Varying an antibody Fv against a DUF2249 domain

A glutamate stood out on one helix of the target, a DUF2249 domain-containing protein from Pseudomonadota, because the backbone of an antibody loop gathered around it. Beside it lay prolines, leucines and further acidic residues, while a second helix offered arginine, isoleucine, histidine and asparagine. We will follow a ranked series of antibody Fv variants against this surface. Every structure and binding effect described here was computed, and none was measured.

The target sequence was: MNAGTPHIHHIDVRGLEPPEPLERVLDALETLPASDHLCMLIEREPRPLYRILAHNGYGHSTTVLPDYQYEVRIWRRAPDA

The starting Fv was: VH: QVQLQESGPGLVKPSETLSLTCTVSGFSVDNDLLHWVRQAPGKGLEWLGVIDYDGDTSYNTPFTSRLTISVDTSKNQFSLKLSSVTAADTAVYYCARLGFYRDPHWGQGTLVTVSS VL: EIVLTQSPDFQSVTPKEKVTITCRASQSLEKYLHWYQQKPDQSPKLLIKHISTLESGIPSRFSGSGSGTDFTLTINSLEAEDAATYYCQQIEDYPWTFGQGTKLEIK

Computed backbone of the complex, before any changes:
């Protein structure tokens, strides 16, 4: 594995009810290396999470998948210029 | 590393306001459920209340008229104020991050004595 | 408010014995029942979450069981370091509440 290649960490929270997906994402982010991304698979668009991500300096990208699934990729933003 | 540390006066006079601050590190105070719990000497644990990530509070019934929990995001702290204290409020006070599923993190506790 | 009543209040036990502590809730709980251990001058330490899930780093001699209003913490082969006070806690409804505690001492 090449040094400096970013890693994508995965969590699967499908089948879980609120607030468990939110709490699991927050736990994962506390240990996420600054250069790495987190990718979450979930069966409900996690709109409450987006406010928290923005407040804490994270960007996200949500992809709608078949069968009411969502893939949310999360990364640390660079500070605003 | 998630850490919580209580601070404040160890001695408070009756009828005055007990005021404690919890300084946290390793997370932002506006991300979590933040609790105060106390334990009178030789007695059990008593949940006092919580402030959530939206700033909404819930207090244990005996304390609804006397207790205020608040957050200071600029200092990454949350606080407890308990008004009109009596000797019955003498206890070790803990701040804690307790979720429904997240691993709990407790402060080490601070003894507050209510005495003339 | 959900009241939790523990039994016994105090127990003096011999090492290697099986110990059970019970917790009765005044209302049925779905899954939000935890067990804490507290040693003198220390913060509470979570042992069991959601009735029966062992917290990471906790020895397997601890287990939890129960449903409805009746819950049990079991220590299957007591060790000397298990001398402590044990609390059940519910987080089903606010206000969150603790049982009154069960103190275990070693004979």
């Amino acid at each position: 594995m090449n040094a400096g290649t970013p890693h994508i960490h995965h969590i699967d929270v499908r089948g879980l009810e609120p607030p468990e997906p939110l709490e699991r994402v927050l736990d994962a982010l506390e240990t996420l290396p600054a250069s790495d991304h987190l990718c979450m698979l979930i069966e409900r668009e996690p709109r409450p999470l987006y406010r928290i991500l923005a407040h804490n300096g994270y960007g996200h990208s949500t992809t709608v998948l078949p069968d009411y699934q969502y893939e949310v990729r999360i990364w640390r933003r660079a500070p605003d210029a | 590393q998630v850490q919580l540390q209580e601070s404040g006066p160890g001695l408070v006079k009756p009828s005055e306001t007990l005021s404690l601050t919890c300084t946290v590190s390793g997370f932002s105070v506006d991300n979590d459920l933040l609790h105060w719990v106390r334990q009178a000497p030789g007695k059990g644990l008593e949940w006092l209340g919580v402030i959530d990530y939206d700033g909404d509070t819930s207090y244990n019934t005996p304390f609804t008229s006397r207790l205020t929990i608040s957050v200071d995001t600029s200092k990454n702290q949350f606080s407890l104020k308990l008004s009109s204290v009596t000797a019955a409020d003498t206890a070790v006070y803990y701040c804690a991050r307790l979720g429904f599923y997240r691993d709990p993190h407790w402060g080490q506790g601070t003894l507050v004595t209510v005495s003339s | 408010e959900i009241v939790l009543t523990q039994s016994p209040d105090f127990q003096s036990v011999t090492p290697k014995e099986k110990v059970t502590i019970t917790c009765r809730a005044s209302q049925s709980l779905e899954k939000y029942l935890h067990w804490y251990q507290q040693k003198p001058d220390q913060s509470p330490k979570l042992l069991i979450k959601h009735i029966s899930t062992l917290e990471s780093g906790i020895p397997s001699r601890f287990s939890g069981s129960g449903s409805g209003t009746d819950f049990t913490l079991t220590i299957n082969s007591l060790e000397a370091e298990d001398a402590a006070t044990y609390y059940c806690q519910q987080i089903e409804d606010y206000p969150w509440t603790f049982g009154q505690g069960t103190k275990l001492e070693i004979k």

Numbering runs sequentially along each chain and follows no antibody scheme. Binder residues are marked VH or VL, and the parent in each round was the best design up to that point.

In the starting model, that central glutamate, target Glu23, formed backbone hydrogen bonds with VH Phe100, Tyr101 and Arg102 of CDR-H3. The aromatic rings rested on target Pro19, and the arginine paired with target Asp27 and Glu30. In CDR-H2, VH Tyr53 lay against target Leu22 and VH Asp54 paired with target Arg51. In CDR-H1, VH Ser28 and Asn31 hydrogen-bonded to target Asn56.

The first round combined VH D30G and D32N in CDR-H1, and the pair was expected to enhance affinity greatly. VH Asp30 had only grazed target His55, whereas the glycine made a backbone hydrogen bond to target Asn56. VH Asp32 had held its negative charge near target Glu30, and the asparagine, neutral and similar in size, merely brushed that residue. Nearby, VH Asn31 and Tyr53 settled against target Leu26 as VH Arg102 left it. Relief of repulsion and a more adaptable backbone were both plausible reasons, but their shares could not be separated. Both substitutions were carried forward.

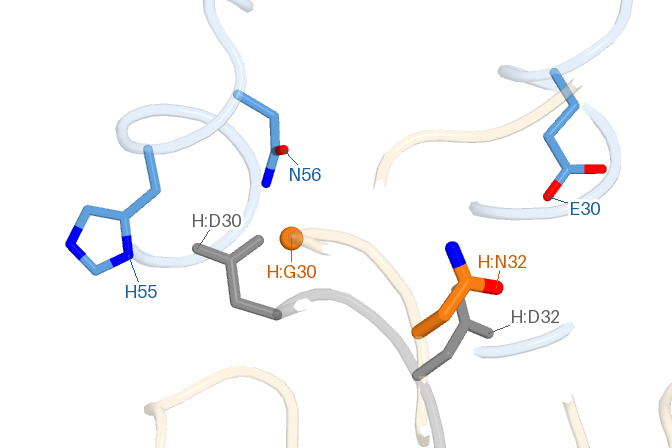
VH D30G and D32N are shown near target Glu30, His55 and Asn56, with old side chains in gray, new ones in orange and target residues in blue. Throughout, dashed lines are the polar contacts of just the one model drawn; the text goes by what most predictions agree on, which may be fewer bonds.

The second round paired VH G30K in CDR-H1 with VH R102Y in CDR-H3. This variant underperformed the parent in silico by a wide margin. The glycine had bonded through the backbone to target Asn56, and the arginine had formed salt bridges with target Asp27 and Glu30. The variant could not be placed reliably on the target, so there were no new contacts to read, and neither substitution could be blamed alone. The parent stayed.

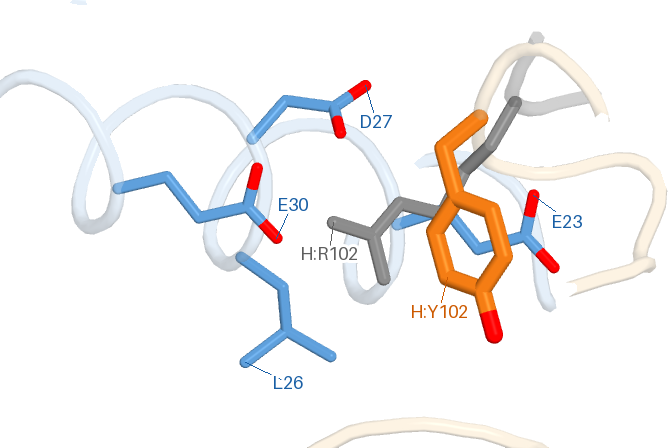
VH R102Y is laid onto the parent's pose beside target Glu23, Leu26, Asp27 and Glu30.

Next came VH D54L in CDR-H2, which outperformed the parent in silico. The aspartate had made a salt bridge with target Arg51, while the leucine nestled against Arg51, Ile52 and His55 together. An exposed salt bridge often earns little, since both charges must shed water to form it, and covering the nonpolar parts of these side chains was probably worth more. CDR-H1 also rearranged its hydrogen bonds: VH Ser28 and Asn31 let go of target Asn56, VH Asn31 reached target Tyr58, and VH Ser28 and Asn32 engaged target Glu30. The leucine was kept.

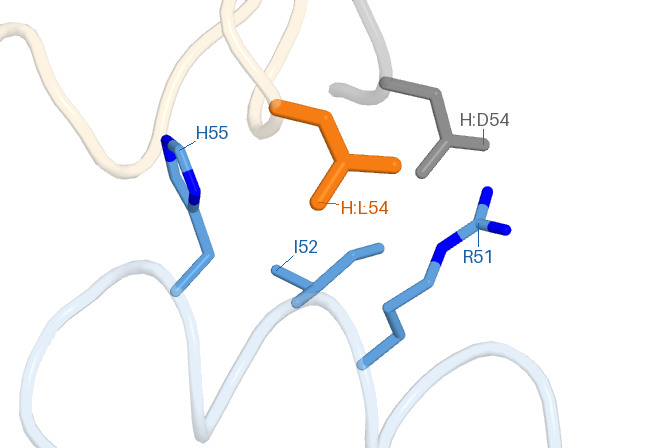
VH D54L is shown with target Arg51, Ile52 and His55.

In round four, VH L33D in CDR-H1 was expected to reduce affinity sharply. The leucine had made no consistent contact with the target, and the variant yielded no trustworthy pose, so contacts did not explain the result. Perhaps the leucine supported the binding loops, or perhaps another carboxylate was unwelcome near an acidic surface. The substitution was dropped.

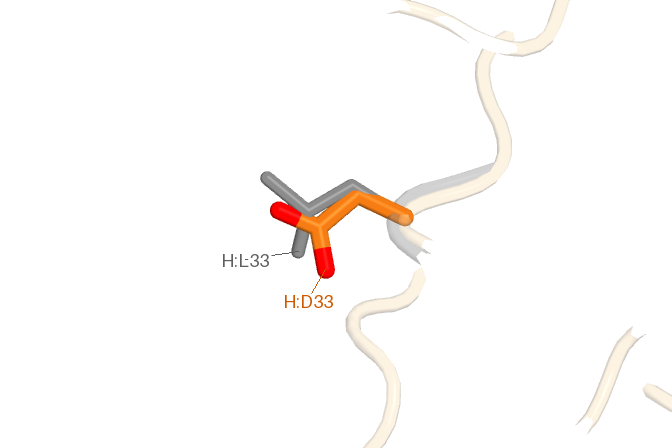
VH L33D is laid onto the parent's pose, with no target residue near enough to draw.

Round five joined VH S28E in CDR-H1 to VH F100R in CDR-H3, and the combination underperformed in silico. The serine had hydrogen-bonded to target Glu30, whereas the glutamate paired with target Arg76. The arginine, like the phenylalanine before it, lay on target Pro19 and kept the backbone bond to Glu23. Elsewhere, VH Arg97 gained a salt bridge to target Glu30, but VH Asn32 lost its bond there. The cost may have come from disturbing those hydrogen bonds, from taking an aromatic face off the proline, or from both. Neither substitution was retained.

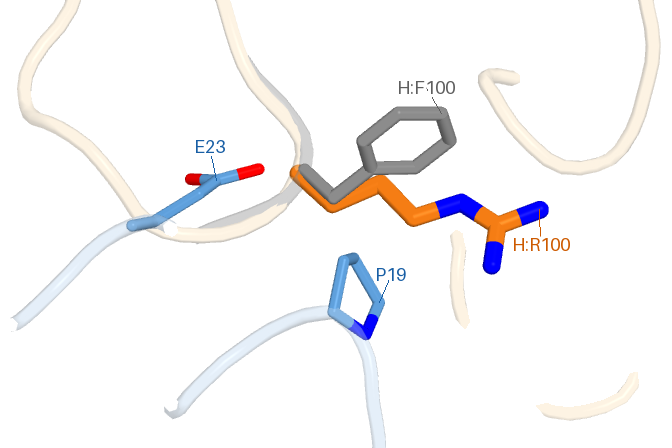
VH F100R is shown beside target Pro19 and Glu23.

With VH Y53D in CDR-H2, round six was expected to reduce affinity greatly. In the parent, the tyrosine lay across target Leu22, Leu26 and Ile52 and made a backbone hydrogen bond to Asn56, thereby spanning both helices. No dependable pose emerged for the aspartate variant. A short, charged side chain was presumably a poor cover for this hydrophobic patch, and the tyrosine remained.

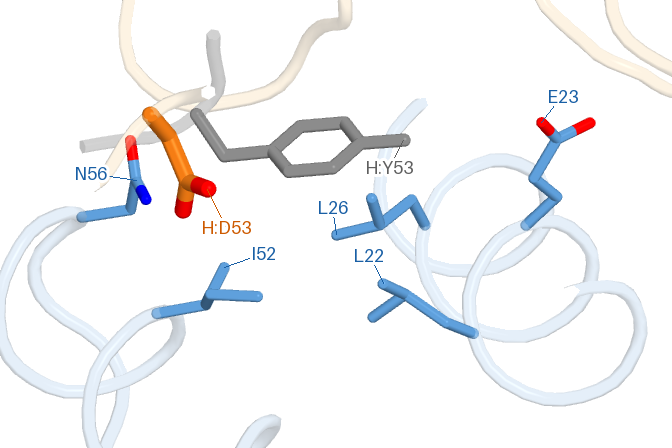
VH Y53D is shown among target Leu22, Glu23, Leu26, Ile52 and Asn56.

Round seven made the single substitution VH G30Y, which underperformed the parent in silico. The ring leaned on target His55 and Asn56, but the glycine's backbone bond to Asn56 was gone. Despite some new contacts nearby, CDR-H1 also lost hydrogen bonds to target Glu30 and Tyr58. Designs with aspartate, lysine or tyrosine here all ranked below their glycine counterparts, which suggested that the loop sat best without a side chain at this position, although only the tyrosine was tested alone. Glycine stayed.

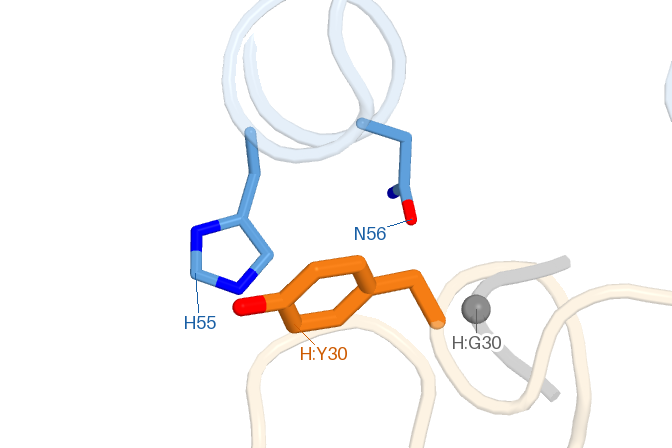
VH G30Y is shown next to target His55 and Asn56.

One position along, VH N31L was expected to enhance affinity in round eight. The asparagine had touched target Leu26 and hydrogen-bonded to Tyr58, while the leucine lay against target Glu30 and Asn56. Even polar residues have methylene groups that a hydrophobic neighbor can cover, and leucine may have fitted between these without the cost of stripping water from an amide. This variant became the parent.

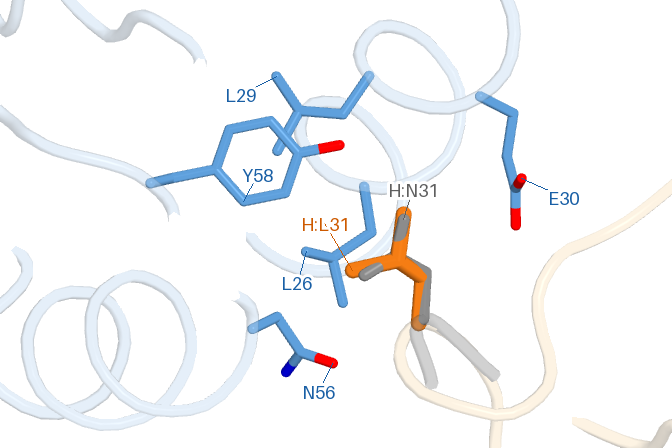
VH N31L is shown with target Leu26, Leu29, Glu30, Asn56 and Tyr58.

Round nine brought VH R102A in CDR-H3, and predicted affinity was essentially unchanged. The arginine had stretched along target Glu23, Leu26 and Asp27, forming a salt bridge with the aspartate. Alanine kept only the backbone bond to Glu23, while VH Leu31 picked up contact with target Leu26. For all its contacts, the long side chain seemed to bring little net benefit. With no gain, the parent stood.

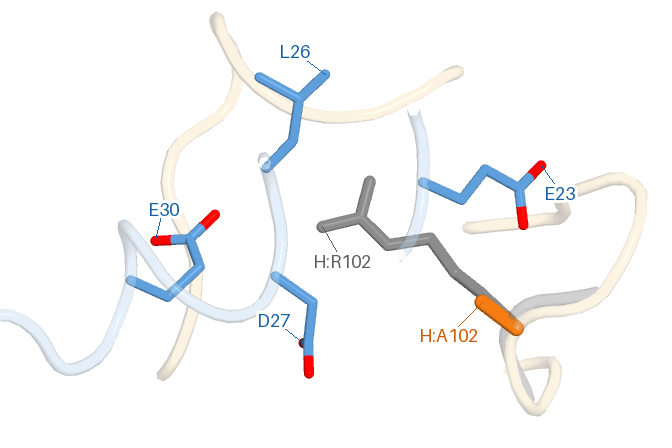
VH R102A is shown facing target Glu23, Leu26, Asp27 and Glu30.

In round ten, VH L54I in CDR-H2 performed about as well as the parent in silico. Isoleucine covered target Arg51, Ile52 and His55 just as leucine had, and VH Leu31 added a contact with target Leu29. Set beside the earlier aspartate, this suggested that nonpolar bulk mattered more here than the exact branching. Leucine was retained.

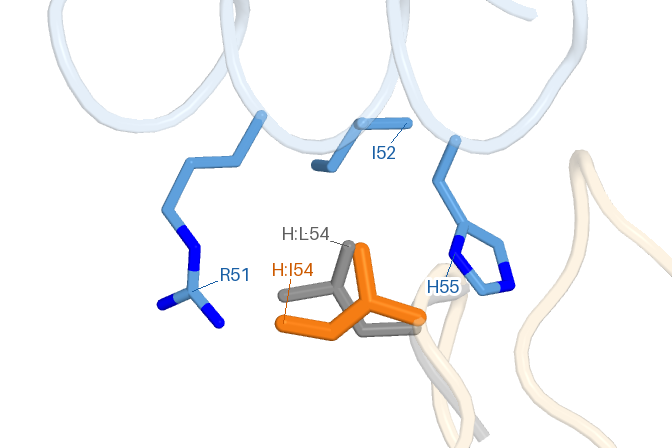
VH L54I is shown against target Arg51, Ile52 and His55.

VH R102N, in round eleven, was expected to leave affinity much as it was. The asparagine gave up the arginine's packing and its salt bridge to target Asp27 but preserved the backbone bond to Glu23, and VH Leu31 again met target Leu26. A small polar residue thus behaved like alanine, and it was not adopted.

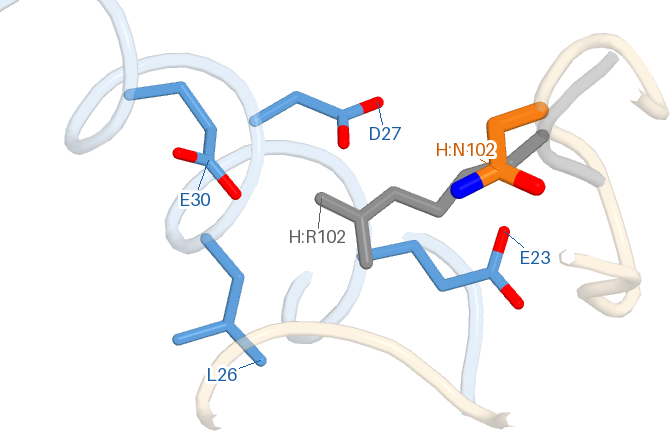
VH R102N is shown near target Glu23, Leu26, Asp27 and Glu30.

Round twelve tried VH R102H, which ran about level with the parent in silico. Histidine kept both the backbone bond and the packing at target Glu23, and it replaced the salt bridge to Asp27 with a hydrogen bond. VH Arg97 now paired with that aspartate. The parent was unchanged, but the comparison was instructive: arginine, alanine, asparagine and histidine ranked alike, and all shared the backbone bond. Whether tyrosine was tolerated remained open, since it had appeared only alongside VH G30K.

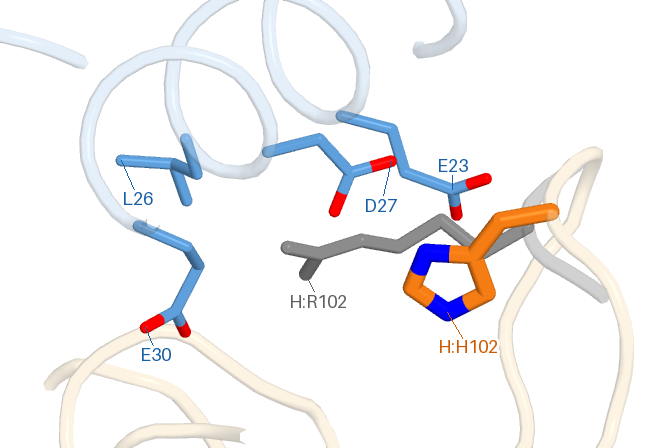
VH R102H is shown with target Glu23, Leu26, Asp27 and Glu30.

Round thirteen changed both chains, with VH N32R in CDR-H1 and VL Y32H in CDR-L1. Together they were expected to reduce affinity. The arginine exchanged the asparagine's hydrogen bond to target Glu30 for salt bridges to Asp27 and Glu30. The VL tyrosine had skimmed target Pro18 and Pro19, and the histidine made no lasting contact. These contacts did not readily explain the decline, though confining and desolvating a flexible arginine may have cost more than its pairing returned. Neither substitution was tested alone, and both were set aside.

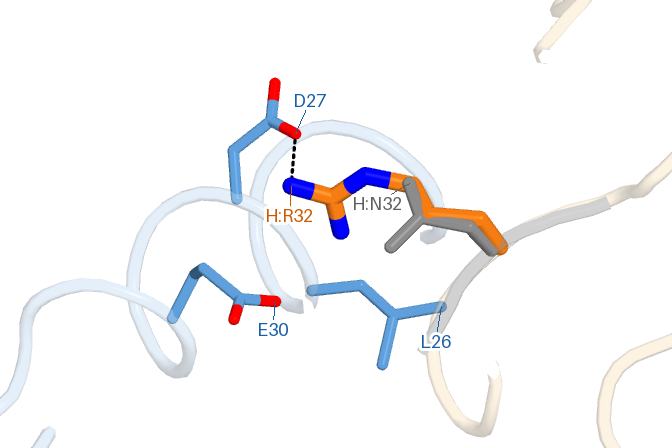
VH N32R is shown beside target Leu26, Asp27 and Glu30.

In round fourteen, VH L31V underperformed the parent heavily in silico. Valine still touched target Glu30 and Asn56, as leucine had, and even added Leu26. However, VH Ser28 and Asn32 both lost hydrogen bonds to target Glu30. Valine branches right next to the backbone, whereas leucine and asparagine branch a carbon farther out, so it may have shifted the loop and pulled its neighbors out of position. Leucine stayed.

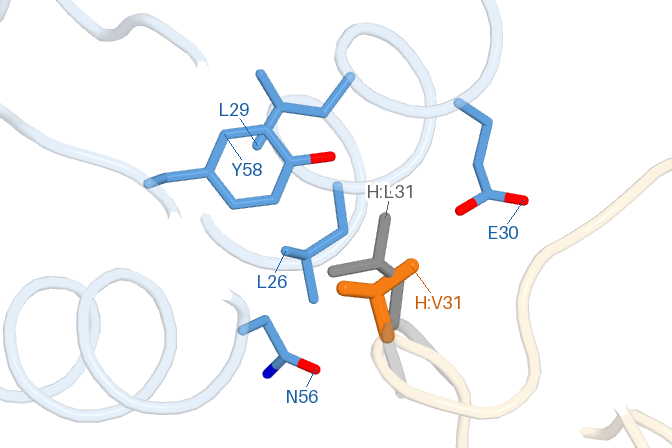
VH L31V is shown among target Leu26, Leu29, Glu30, Asn56 and Tyr58.

Round fifteen introduced VL Y32F in CDR-L1, with no appreciable effect on predicted affinity. The tyrosine's glancing contact with target Pro18 and Pro19 disappeared, and the phenylalanine found no regular partner. The hydroxyl appeared dispensable, and the parent was kept.

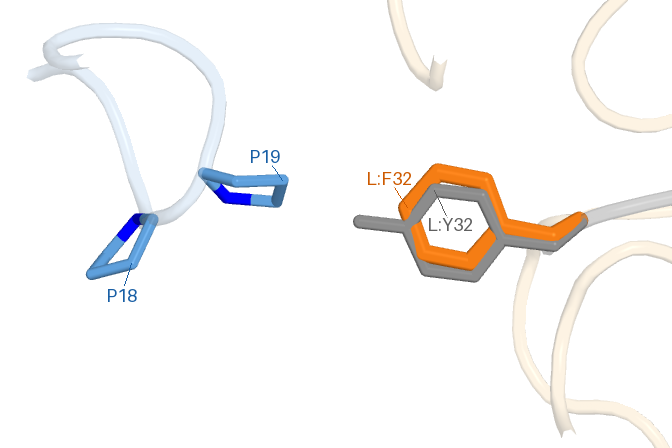
VL Y32F is shown near target Pro18 and Pro19.

At the same position, VL Y32S roughly matched the parent in silico in round sixteen. Serine likewise had no sustained contact with the target prolines, so even the ring seemed unnecessary. This tolerance made VH N32R the likelier source of the decline in round thirteen, without proving it. The tyrosine stayed in place.

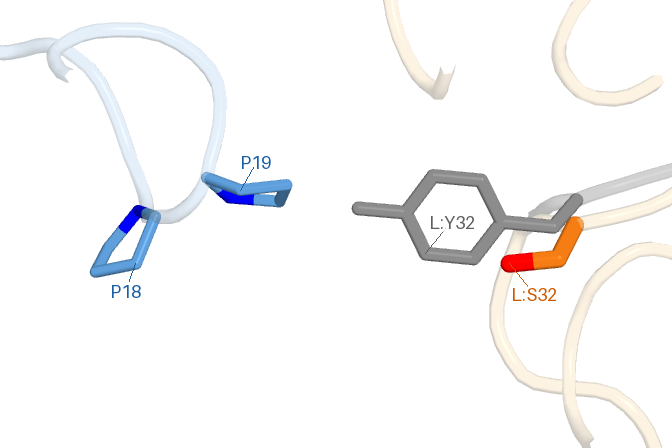
VL Y32S is shown with target Pro18 and Pro19.

Round seventeen combined VH G99H and Y101K in CDR-H3, a pair expected to reduce affinity. The glycine had scarcely reached target Glu23, and the histidine now pressed against it. The lysine kept the tyrosine's backbone bond to Glu23 and its contact with target Glu20, where it added a salt bridge, but it no longer covered target Pro19. Losing a ring on the proline or crowding the loop at the glycine could each have been responsible. Neither substitution went forward.

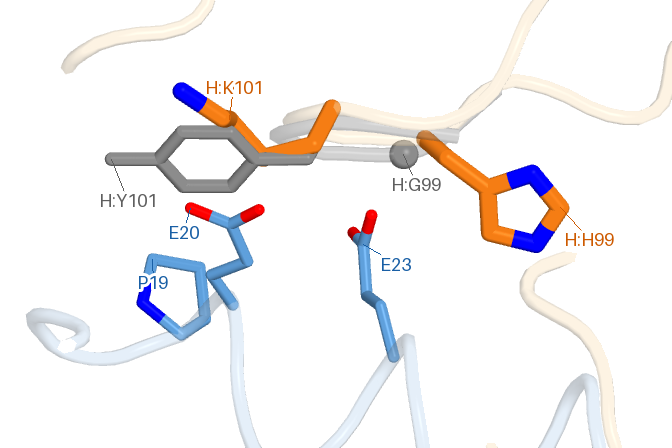
VH Y101K and G99H are shown with target Pro19, Glu20 and Glu23.

In round eighteen, VH S28T in CDR-H1 was expected to make little difference to affinity. Threonine reproduced the serine's backbone and side-chain hydrogen bonds to target Glu30, presumably because it kept the hydroxyl that the earlier glutamate had lacked. Serine was retained.

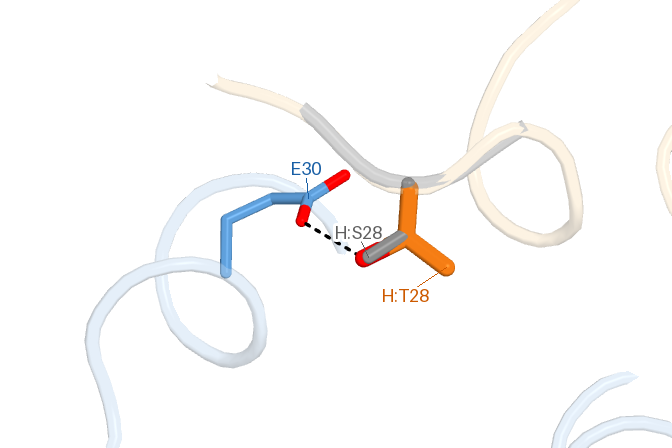
VH S28T is shown beside target Glu30.

The best design overall was therefore the one from round eight, carrying VH D30G, N31L, D32N and D54L with VL unchanged. It far outperformed the starting Fv in silico, and its interface was modelled with confidence.

Its sequence was: VH: QVQLQESGPGLVKPSETLSLTCTVSGFSVGLNLLHWVRQAPGKGLEWLGVIDYLGDTSYNTPFTSRLTISVDTSKNQFSLKLSSVTAADTAVYYCARLGFYRDPHWGQGTLVTVSS VL: EIVLTQSPDFQSVTPKEKVTITCRASQSLEKYLHWYQQKPDQSPKLLIKHISTLESGIPSRFSGSGSGTDFTLTINSLEAEDAATYYCQQIEDYPWTFGQGTKLEIK

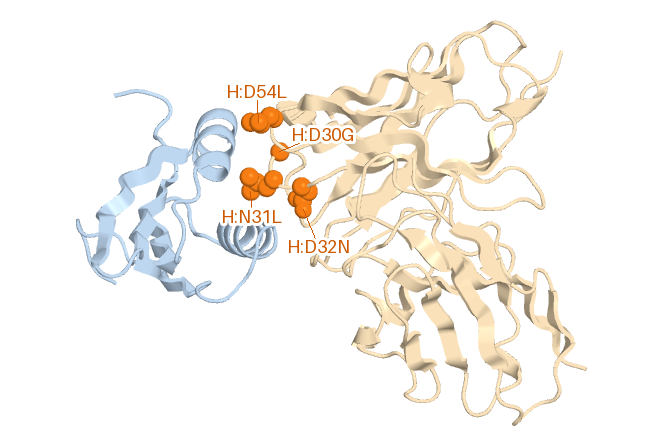
The whole final complex is shown with the target in pale blue, the binder in pale orange and the side chains that differ from the start as orange spheres.

What, then, did this target want from a binder? The predictions favored an interface carried by the VH loops, with a hydrophobic center in CDR-H2. That meant tyrosine at VH 53 over target Leu22, Leu26 and Ile52, and leucine or isoleucine at VH 54 against target Arg51, Ile52 and His55. In CDR-H1, they favored serine or threonine at VH 28, glycine at VH 30, leucine at VH 31 and neutral asparagine at VH 32, arranged around target Glu30 and Asn56. In CDR-H3, the best-ranked designs held the backbone against target Glu23 and kept aromatic rings at VH 100 and 101 over target Pro19, although those rings were only replaced in paired substitutions. VH 102 and VL 32 each accepted several side chains.

The predictions argued against aspartate at VH 33, 53 or 54, bulk at VH 30 and valine at VH 31, and less directly against an acid near target Glu30. They also gave little reason to chase salt bridges. Charged as this surface was, they favored well-fitted nonpolar side chains and intact loop hydrogen bonds over added charge pairs.